User: My target is a bacterial DUF2750 domain-containing protein: MELRVRMGQSASQAAAFYKEVGSSGKLWTCKDAGGVPAPLKSNGQRAMPFWSSLSRVQKIIDTVSDYRKFEPYELTWSAFVTDWAPGLKKDGLLVGINWSGIYATGYDLDVSDVIANTSYHAKKFT

The starting minibinder is: MKTYKATLFYRDSKTGAERSAPATVYLEGFRFEAIDDRLTPVGGLLRVEWPDGHFRYFGPKSVVAVRVEEKQ

The predicted pose of the binder on its target:
């Protein structure tokens, strides 16, 4: 699948996500005792954040005040596809990709597109 | 989407302690084995609305059980 829609200035973050997750088979979200957040975005949809490395999510936890309460939560790619993705689709949630900066923002994509793009990179480099 | 008033039993990842709390749960898409009123996770994603109105999500490994409260 080719992404023809302009995705703003987060394209390099998304490319890094696909490459790193495709290579490692792992990704991270964040959680507290009350579970994993899915904040409301300006377009009226919720997005659940994911990062392609521990250092990326830890940086957000360390530097963004709203995220200080969270801890990293590692998932295998298999668990994401099997358990998380169907729930994200059912609830109409977007997948936040490698959110960065002082506002913890970035690309928010359809879960099917994230799976397709990450799987393509995994096959290409196996 | 149907909601259920429930007691959520879950593992606090920082302390390892099992905790329980009242919550409104959304069971659609959450896979479980049911024994009486106790739902033990098998897979899927559990959407939880806490009493303050915030939504959170749990994977199956973080949930110990869900007990649906029929008397609510």
């Amino acid at each position: 699948m080719e992404l023809r829609v302009r995705m703003g200035q987060s394209a390099s973050q998304a490319a890094a996500f696909y490459k790193e997750v495709g290579s490692s088979g792992k990704l991270w979200t964040c959680k507290d005792a009350g579970g994993v957040p899915a904040p409301l975005k300006s377009n009226g949809q919720r997005a659940m954040p994911f990062w392609s490395s521990l250092s990326r999510v830890q940086k957000i936890i360390d530097t963004v005040s709203d995220y200080r309460k969270f801890e990293p939560y590692e998932l295998t790619w298999s668990a994401f596809v099997t358990d998380w993705a169907p729930g994200l689709k059912k609830d109409g949630l977007l997948v936040g990709i490698n959110w960065s900066g002082i506002y913890a923002t970035g690309y928010d994509l359809d879960v099917s597109d994230v799976i397709a793009n990450t799987s393509y990179h995994a096959k290409k480099f196996t | 989407m149907k909601t259920y008033k429930a007691t959520l039993f879950y593992r606090d990842s920082k302390t390892g302690a099992e905790r329980s709390a009242p919550a409104t749960v959304y069971l659609e898409g959450f896979r479980f084995e049911a024994i009486d009123d106790r739902l033990t996770p098998v897979g899927g994603l559990l959407r939880v609305e806490w009493p303050d109105g915030h939504f959170r999500y749990f994977g199956p490994k973080s949930v110990v059980a869900v007990r649906v409260e029929e008397k609510q």

How does it sit on the target?

Expert: Every structure and outcome here is computed, with no experiment to confirm it. The binder's sixth strand lies along the target loop from Asp32 to Ala38, where binder Arg56 forms a salt bridge with Asp32 and binder Tyr57 pairs backbones with Val36. Against a target helix, binder Arg31 and Gly44 bond to Asp83, binder Leu45 rests on Trp84 and Gly87, and binder Arg47 pairs with Asp91.

User: Would Lys14 to Arg with Phe58 to Tyr make the binder better?

Expert: Probably not; it is predicted to be worse. Binder Lys14 originally touches target Glu71, and Phe58 covers target Gly34 and Gly35. The mutant cannot be placed reliably, so its contacts offer no explanation.

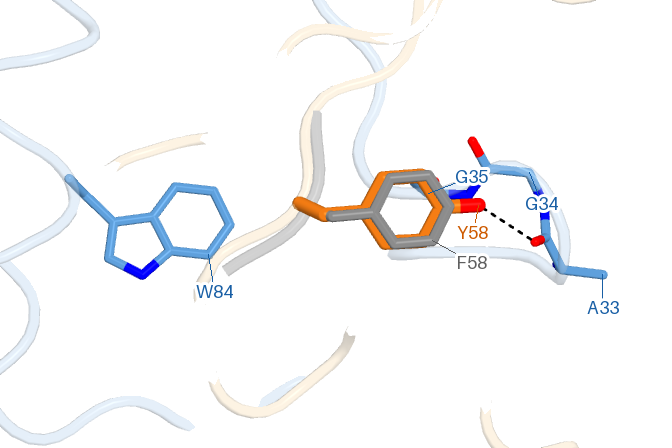
Phe58 to Tyr, with the old side chain gray, the new one orange, and target Ala33, Gly34, Gly35 and Trp84 blue. Each close-up shows one of several predicted models, with close polar atoms joined by dashes; the text counts only contacts that most of the models share.

User: Might the Arg56 to Gln mutant bind more poorly?

Expert: Yes, poorer binding is expected. Besides its salt bridge, binder Arg56 lies along target Gly34 through Pro37. The new pose is uncertain, but neutral glutamine cannot keep the charge pairing, which may explain the drop.

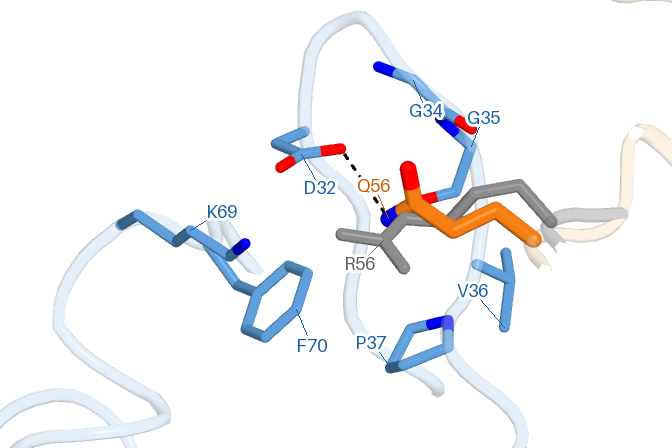
Arg56 to Gln beside target Asp32 and Gly34 through Pro37.

User: Does Pro60 to Asp push affinity up or down?

Expert: Down, by prediction. Pro60, in a binder loop, rests against target Asp83. No dependable pose emerges for the mutant, though two neighbouring carboxylates would plausibly repel.

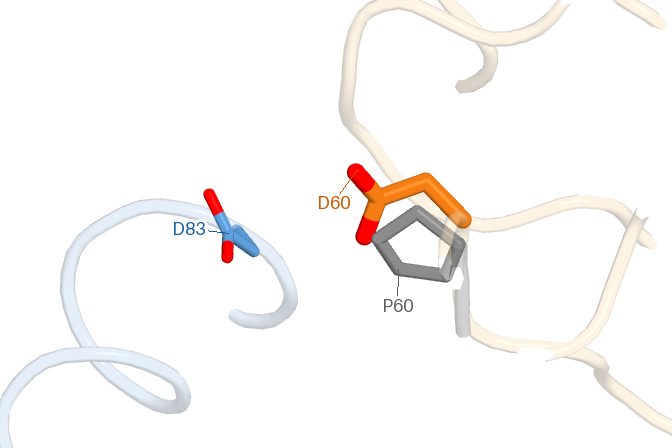
Pro60 to Asp beside target Asp83.

User: What happens to binding with Tyr10 to Asn and Arg56 to Ser?

Expert: It is expected to fall. Tyr10, on the binder's first strand, only grazes target Ala33, so I suspect the loss of Arg56 matters more. The substitutions come together, however, and the new arrangement is unresolved.

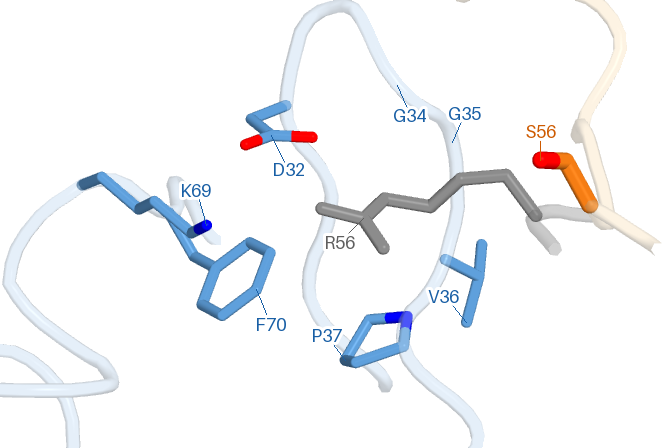
Arg56 to Ser near target Asp32 and Gly34 through Pro37.

User: Would Ser13 to Arg with Gly59 to Leu improve the binder?

Expert: Probably not; the prediction is far worse. In the binder's loops, Ser13 hydrogen-bonds to target Glu71 and Gly59 brushes target Trp84. Either larger side chain could crowd the interface, but there is no trustworthy pose to check.

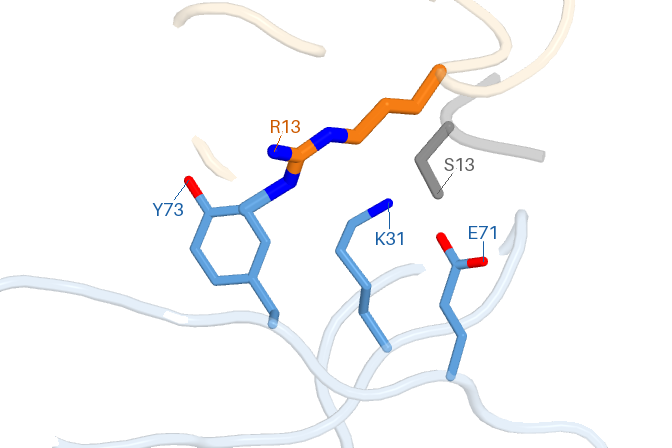
Ser13 to Arg near target Lys31, Glu71 and Tyr73.

User: Might Glu28 to Arg with Arg31 to Ile weaken binding?

Expert: No; predicted binding is similar. In its binder loop, Arg28 keeps glutamate's contact with target Lys90 and adds a hydrogen bond to that backbone. Ile31, on the third strand, loses the salt bridge to target Asp83, while binder Gly44 gains a backbone-to-backbone bond there. These may cancel, and the start remains the running best.

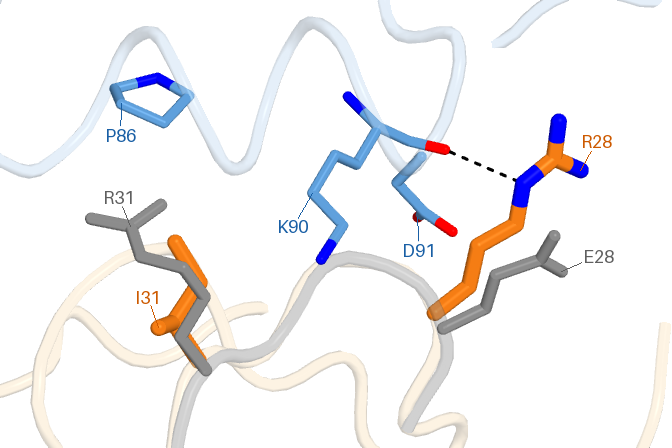
Glu28 to Arg and Arg31 to Ile near target Pro86, Lys90 and Asp91, with the old binder laid onto the new pose.

User: Which way does Tyr57 to Val move affinity?

Expert: Neither way, as modelled. Valine keeps the backbone bond to target Val36 and contact with Met48, but gives up Ala38, Asp91 and Leu93. Neighbours may compensate, as binder His54 bonds to target Lys69 and binder Phe55 settles on target Ala38. The substitution is not kept.

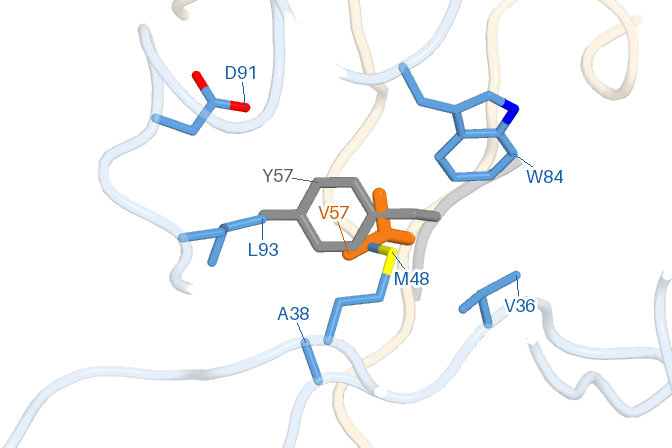
Tyr57 to Val among target Val36, Ala38, Met48, Asp91 and Leu93.

User: What happens with Arg56 to Asn and Phe58 to Gly?

Expert: Predicted binding falls sharply. Both original side chains cover target Gly34 and Gly35, and the mutant has no clear placement. Glycines leave their backbone exposed, so shortening both binder residues probably removes much of the packing there.

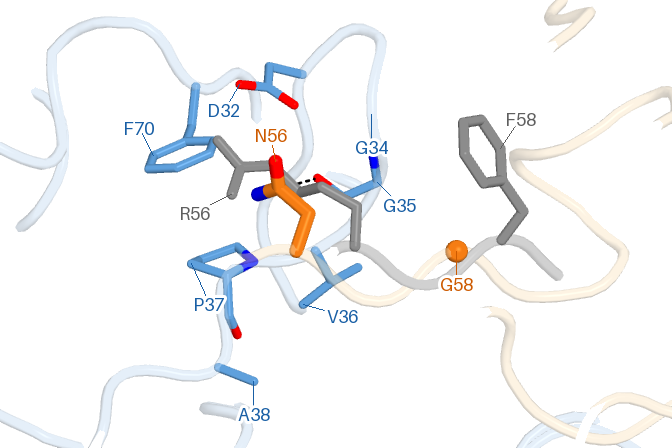
Arg56 to Asn and Phe58 to Gly beside target Asp32 and Gly34 through Ala38.

User: Would Gly44 to Arg with Trp50 to Thr make it better?

Expert: Probably not; computed binding is worse. The binder's loop backbone at Gly44 bonds to target Asp83, while Trp50, on its fifth strand, touches and hydrogen-bonds to target Gly34. The mutant's contacts are uncertain, and either substitution could be responsible.

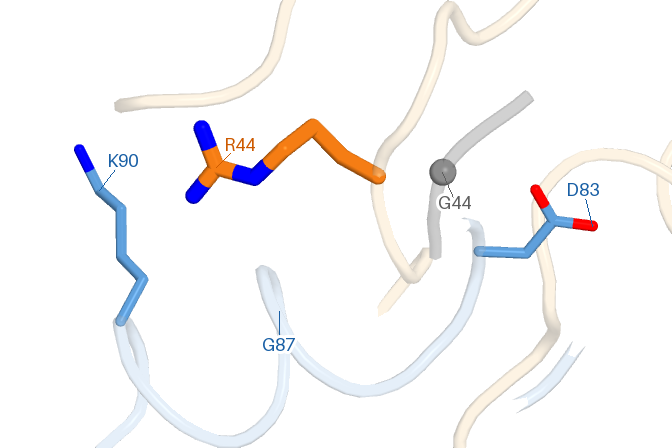
Gly44 to Arg near target Asp83, Gly87 and Lys90.

User: Might Gly44 to Thr bind more poorly?

Expert: No; similar binding is expected. Threonine loses the bond to target Asp83 and only skims Lys90, which binder Glu28 stops touching. Binder Pro60 gains contact with target Trp84, perhaps offsetting this. The running best keeps glycine.

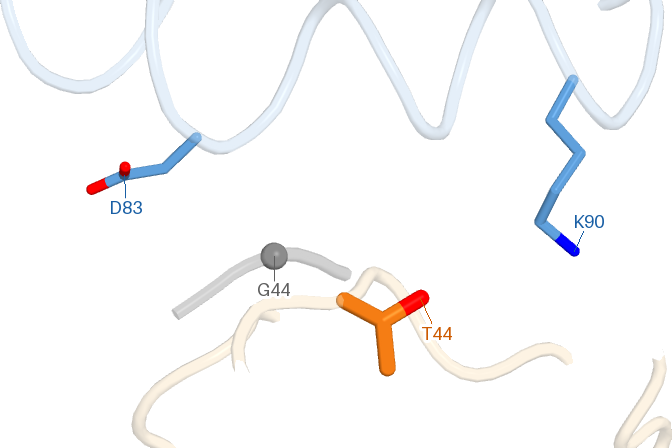
Gly44 to Thr near target Asp83 and Lys90.

User: Do His54 to Ala and Ser62 to Asp push affinity up or down?

Expert: Up, in the prediction, making this the running best. Binder Ser62 hardly reaches target Tyr73 from its loop, whereas aspartate hydrogen-bonds to that tyrosine and forms a salt bridge with target Lys31. Binder position 54, on the sixth strand, has no stable contact before or after. Aspartate therefore seems the likelier contributor, although no mutant isolates it.

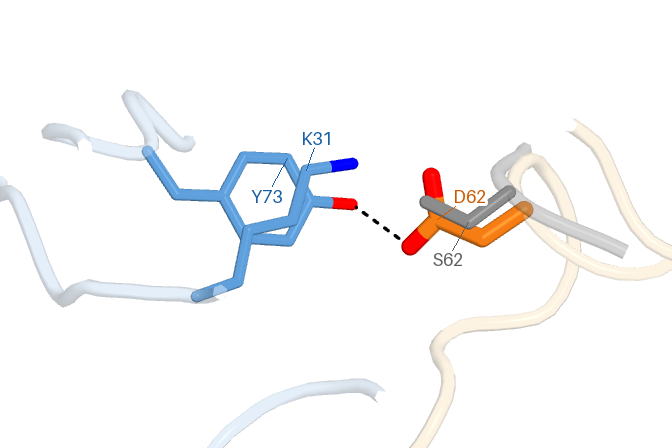
Ser62 to Asp beside target Lys31 and Tyr73.

User: What happens when Gly43 to Asn is added?

Expert: Modelled binding goes down. Either residue, on the binder's fourth strand, scarcely meets target Asp83, but neighbouring Gly44 loses its backbone bond to it. Glycine's flexibility may help position that bond.

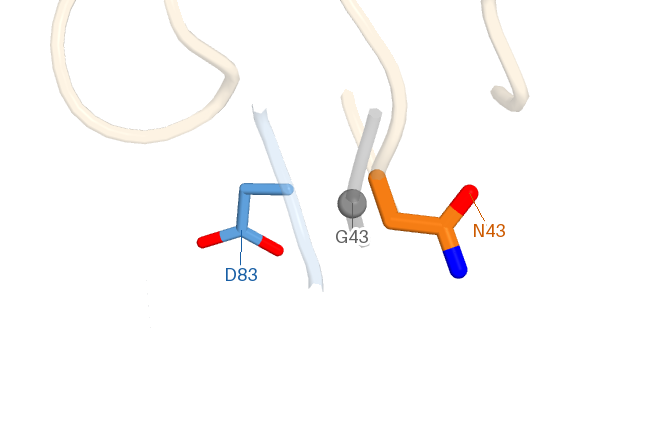
Gly43 to Asn beside target Asp83.

User: Would Phe55 to Leu make the binder better?

Expert: Probably, yes; the predicted gain is large, and it joins the running best. On the binder's sixth strand, phenylalanine only brushes target Val36 through Ala38 and Arg46. Leucine sits against Arg46, and binder Glu28 gains a backbone bond to target Lys90. The smaller side chain may fit more easily, though these modest changes hardly explain so large an effect.

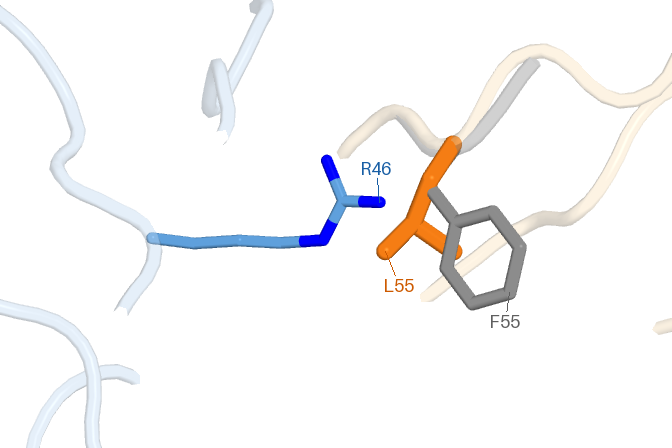
Phe55 to Leu beside target Arg46.

User: Might Glu28 to Tyr with Arg56 to Glu bind more poorly?

Expert: Yes, far poorer binding is expected, with no reliable pose. In the running best, binder Glu28 contacts target Lys90, and Arg56 pairs with target Asp32. Reversing the charge at 56 probably brings repulsion, though the tyrosine may also contribute.

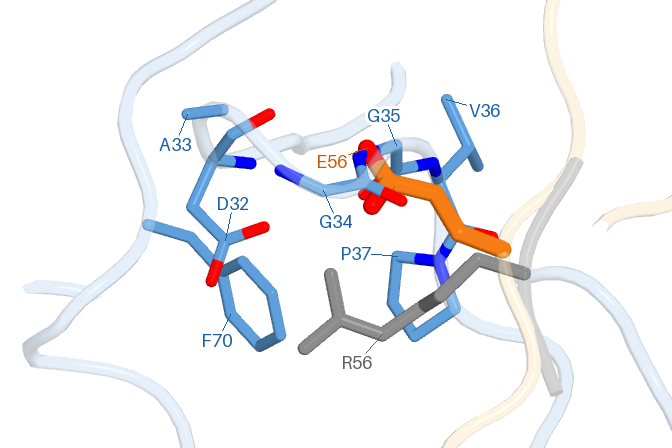
Arg56 to Glu near target Asp32 through Pro37 and Phe70, with the mutant laid onto the earlier design's pose.

User: Does Leu45 to Tyr raise or lower affinity?

Expert: It raises predicted affinity and is carried forward. From its binder loop, tyrosine keeps leucine's contacts with target Trp84 and Gly87 and extends to Leu88 and Asp91. It hydrogen-bonds to Asp91 and the backbones of Asp83, Gly87 and Leu88, while binder Tyr57 gives up its bond to Asp91. A ring with a polar tip seems to suit this partly hydrophobic, partly polar helix.

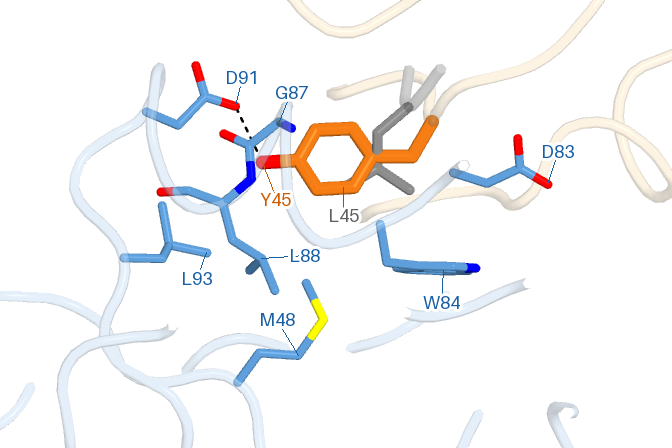
Leu45 to Tyr against target Asp83, Trp84, Gly87, Leu88 and Asp91.

User: What happens with Gly44 to Tyr and Arg47 to His?

Expert: Computed binding drops steeply. Binder Tyr44 trades glycine's backbone bond for contact with target Asp83, Pro86 and Gly87. His47, on the binder's fifth strand, loses arginine's salt bridge to target Asp91, and binder Arg31 lets go of target Thr82 and Asp83. This pair alone cannot apportion the damage.

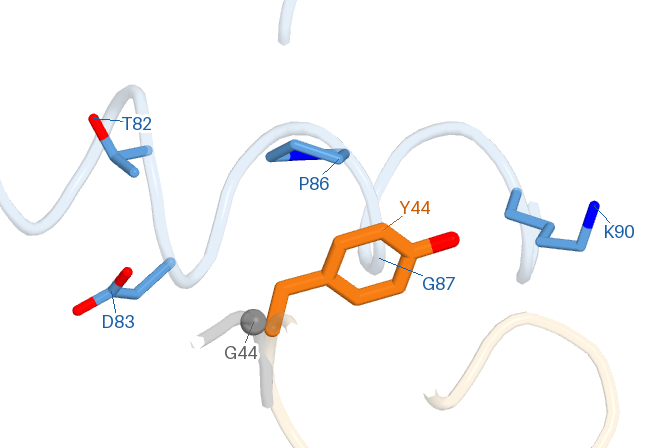
Gly44 to Tyr in the double mutant, near target Asp83, Pro86 and Gly87.

User: Would Gly44 to Tyr alone improve on the running best?

Expert: Probably not; it too is predicted to be far worse. The ring lies on the target helix, but the same bonds from binder Gly44 and Arg31 disappear, along with binder Glu28's backbone bond to target Lys90. Tyrosine is enough for a large loss, perhaps by wedging the surfaces apart.

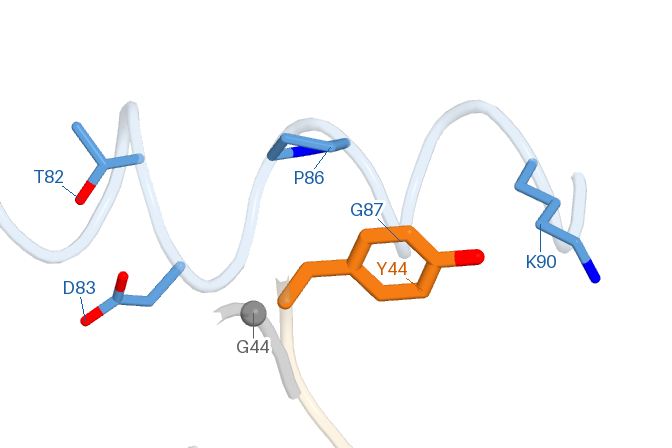
Gly44 to Tyr alone, near target Thr82, Asp83, Pro86, Gly87 and Lys90.

User: Might Gly44 to Phe with Arg56 to Lys weaken binding?

Expert: Yes, much weaker binding is expected. Binder Lys56 keeps the salt bridge to target Asp32, though it loses contact with Phe70 and the bond to Gly35. Binder Phe44 sits much as tyrosine does, with the same helix bonds missing, making it the likelier cause.

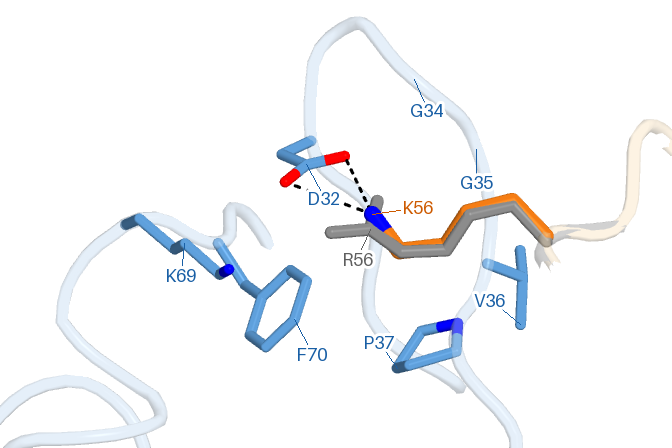
Arg56 to Lys near target Asp32, Gly35 and Phe70.

User: Does Gly44 to Lys push affinity up or down?

Expert: Far down, by prediction. Lysine touches target Pro86 in place of glycine's bond to Asp83, and binder Arg31 again detaches. A new salt bridge from binder Glu28 to target Lys90 apparently cannot compensate. Since threonine is tolerated in the starting design, the trouble may be long or bulky side chains, particularly beside binder Tyr45.

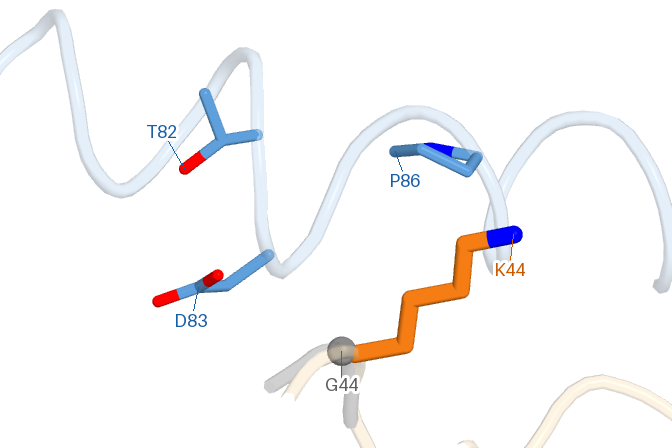
Gly44 to Lys near target Thr82, Asp83 and Pro86.

User: Which design is best overall?

Expert: The one combining Leu45 to Tyr, His54 to Ala, Phe55 to Leu and Ser62 to Asp ranks far above the start, with a confidently predicted interface.

Its sequence is: MKTYKATLFYRDSKTGAERSAPATVYLEGFRFEAIDDRLTPVGGYLRVEWPDGALRYFGPKDVVAVRVEEKQ

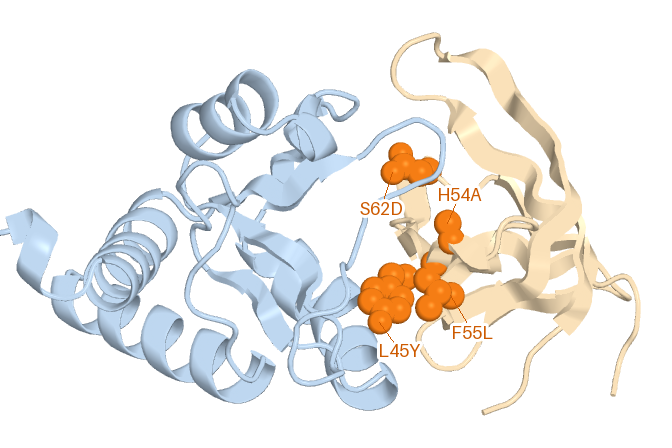
The final complex, with the target pale blue, the binder pale orange and side chains that differ from the start as orange spheres.

User: What does this target want from a binder?

Expert: Along the target loop, the predictions favor binder Arg56 pairing with target Asp32, and aromatic Trp50 and Phe58 covering the loop's exposed glycine backbone. Binder position 57 supplies a backbone bond as either tyrosine or valine, while leucine is strongly preferred to phenylalanine at 55.

At the target helix, they favor binder Tyr45 for packing and hydrogen bonds, glycines at 43 and 44, and Arg47 facing target Asp91. Binder Arg31 pairs with target Asp83, though one double mutant tolerates its loss. An acidic side chain at binder position 62 appears to suit target Lys31 and Tyr73.

In the binder, they argue against large side chains at 44, asparagine at 43, aspartate at 60 and giving up the long, positive side chain at 56.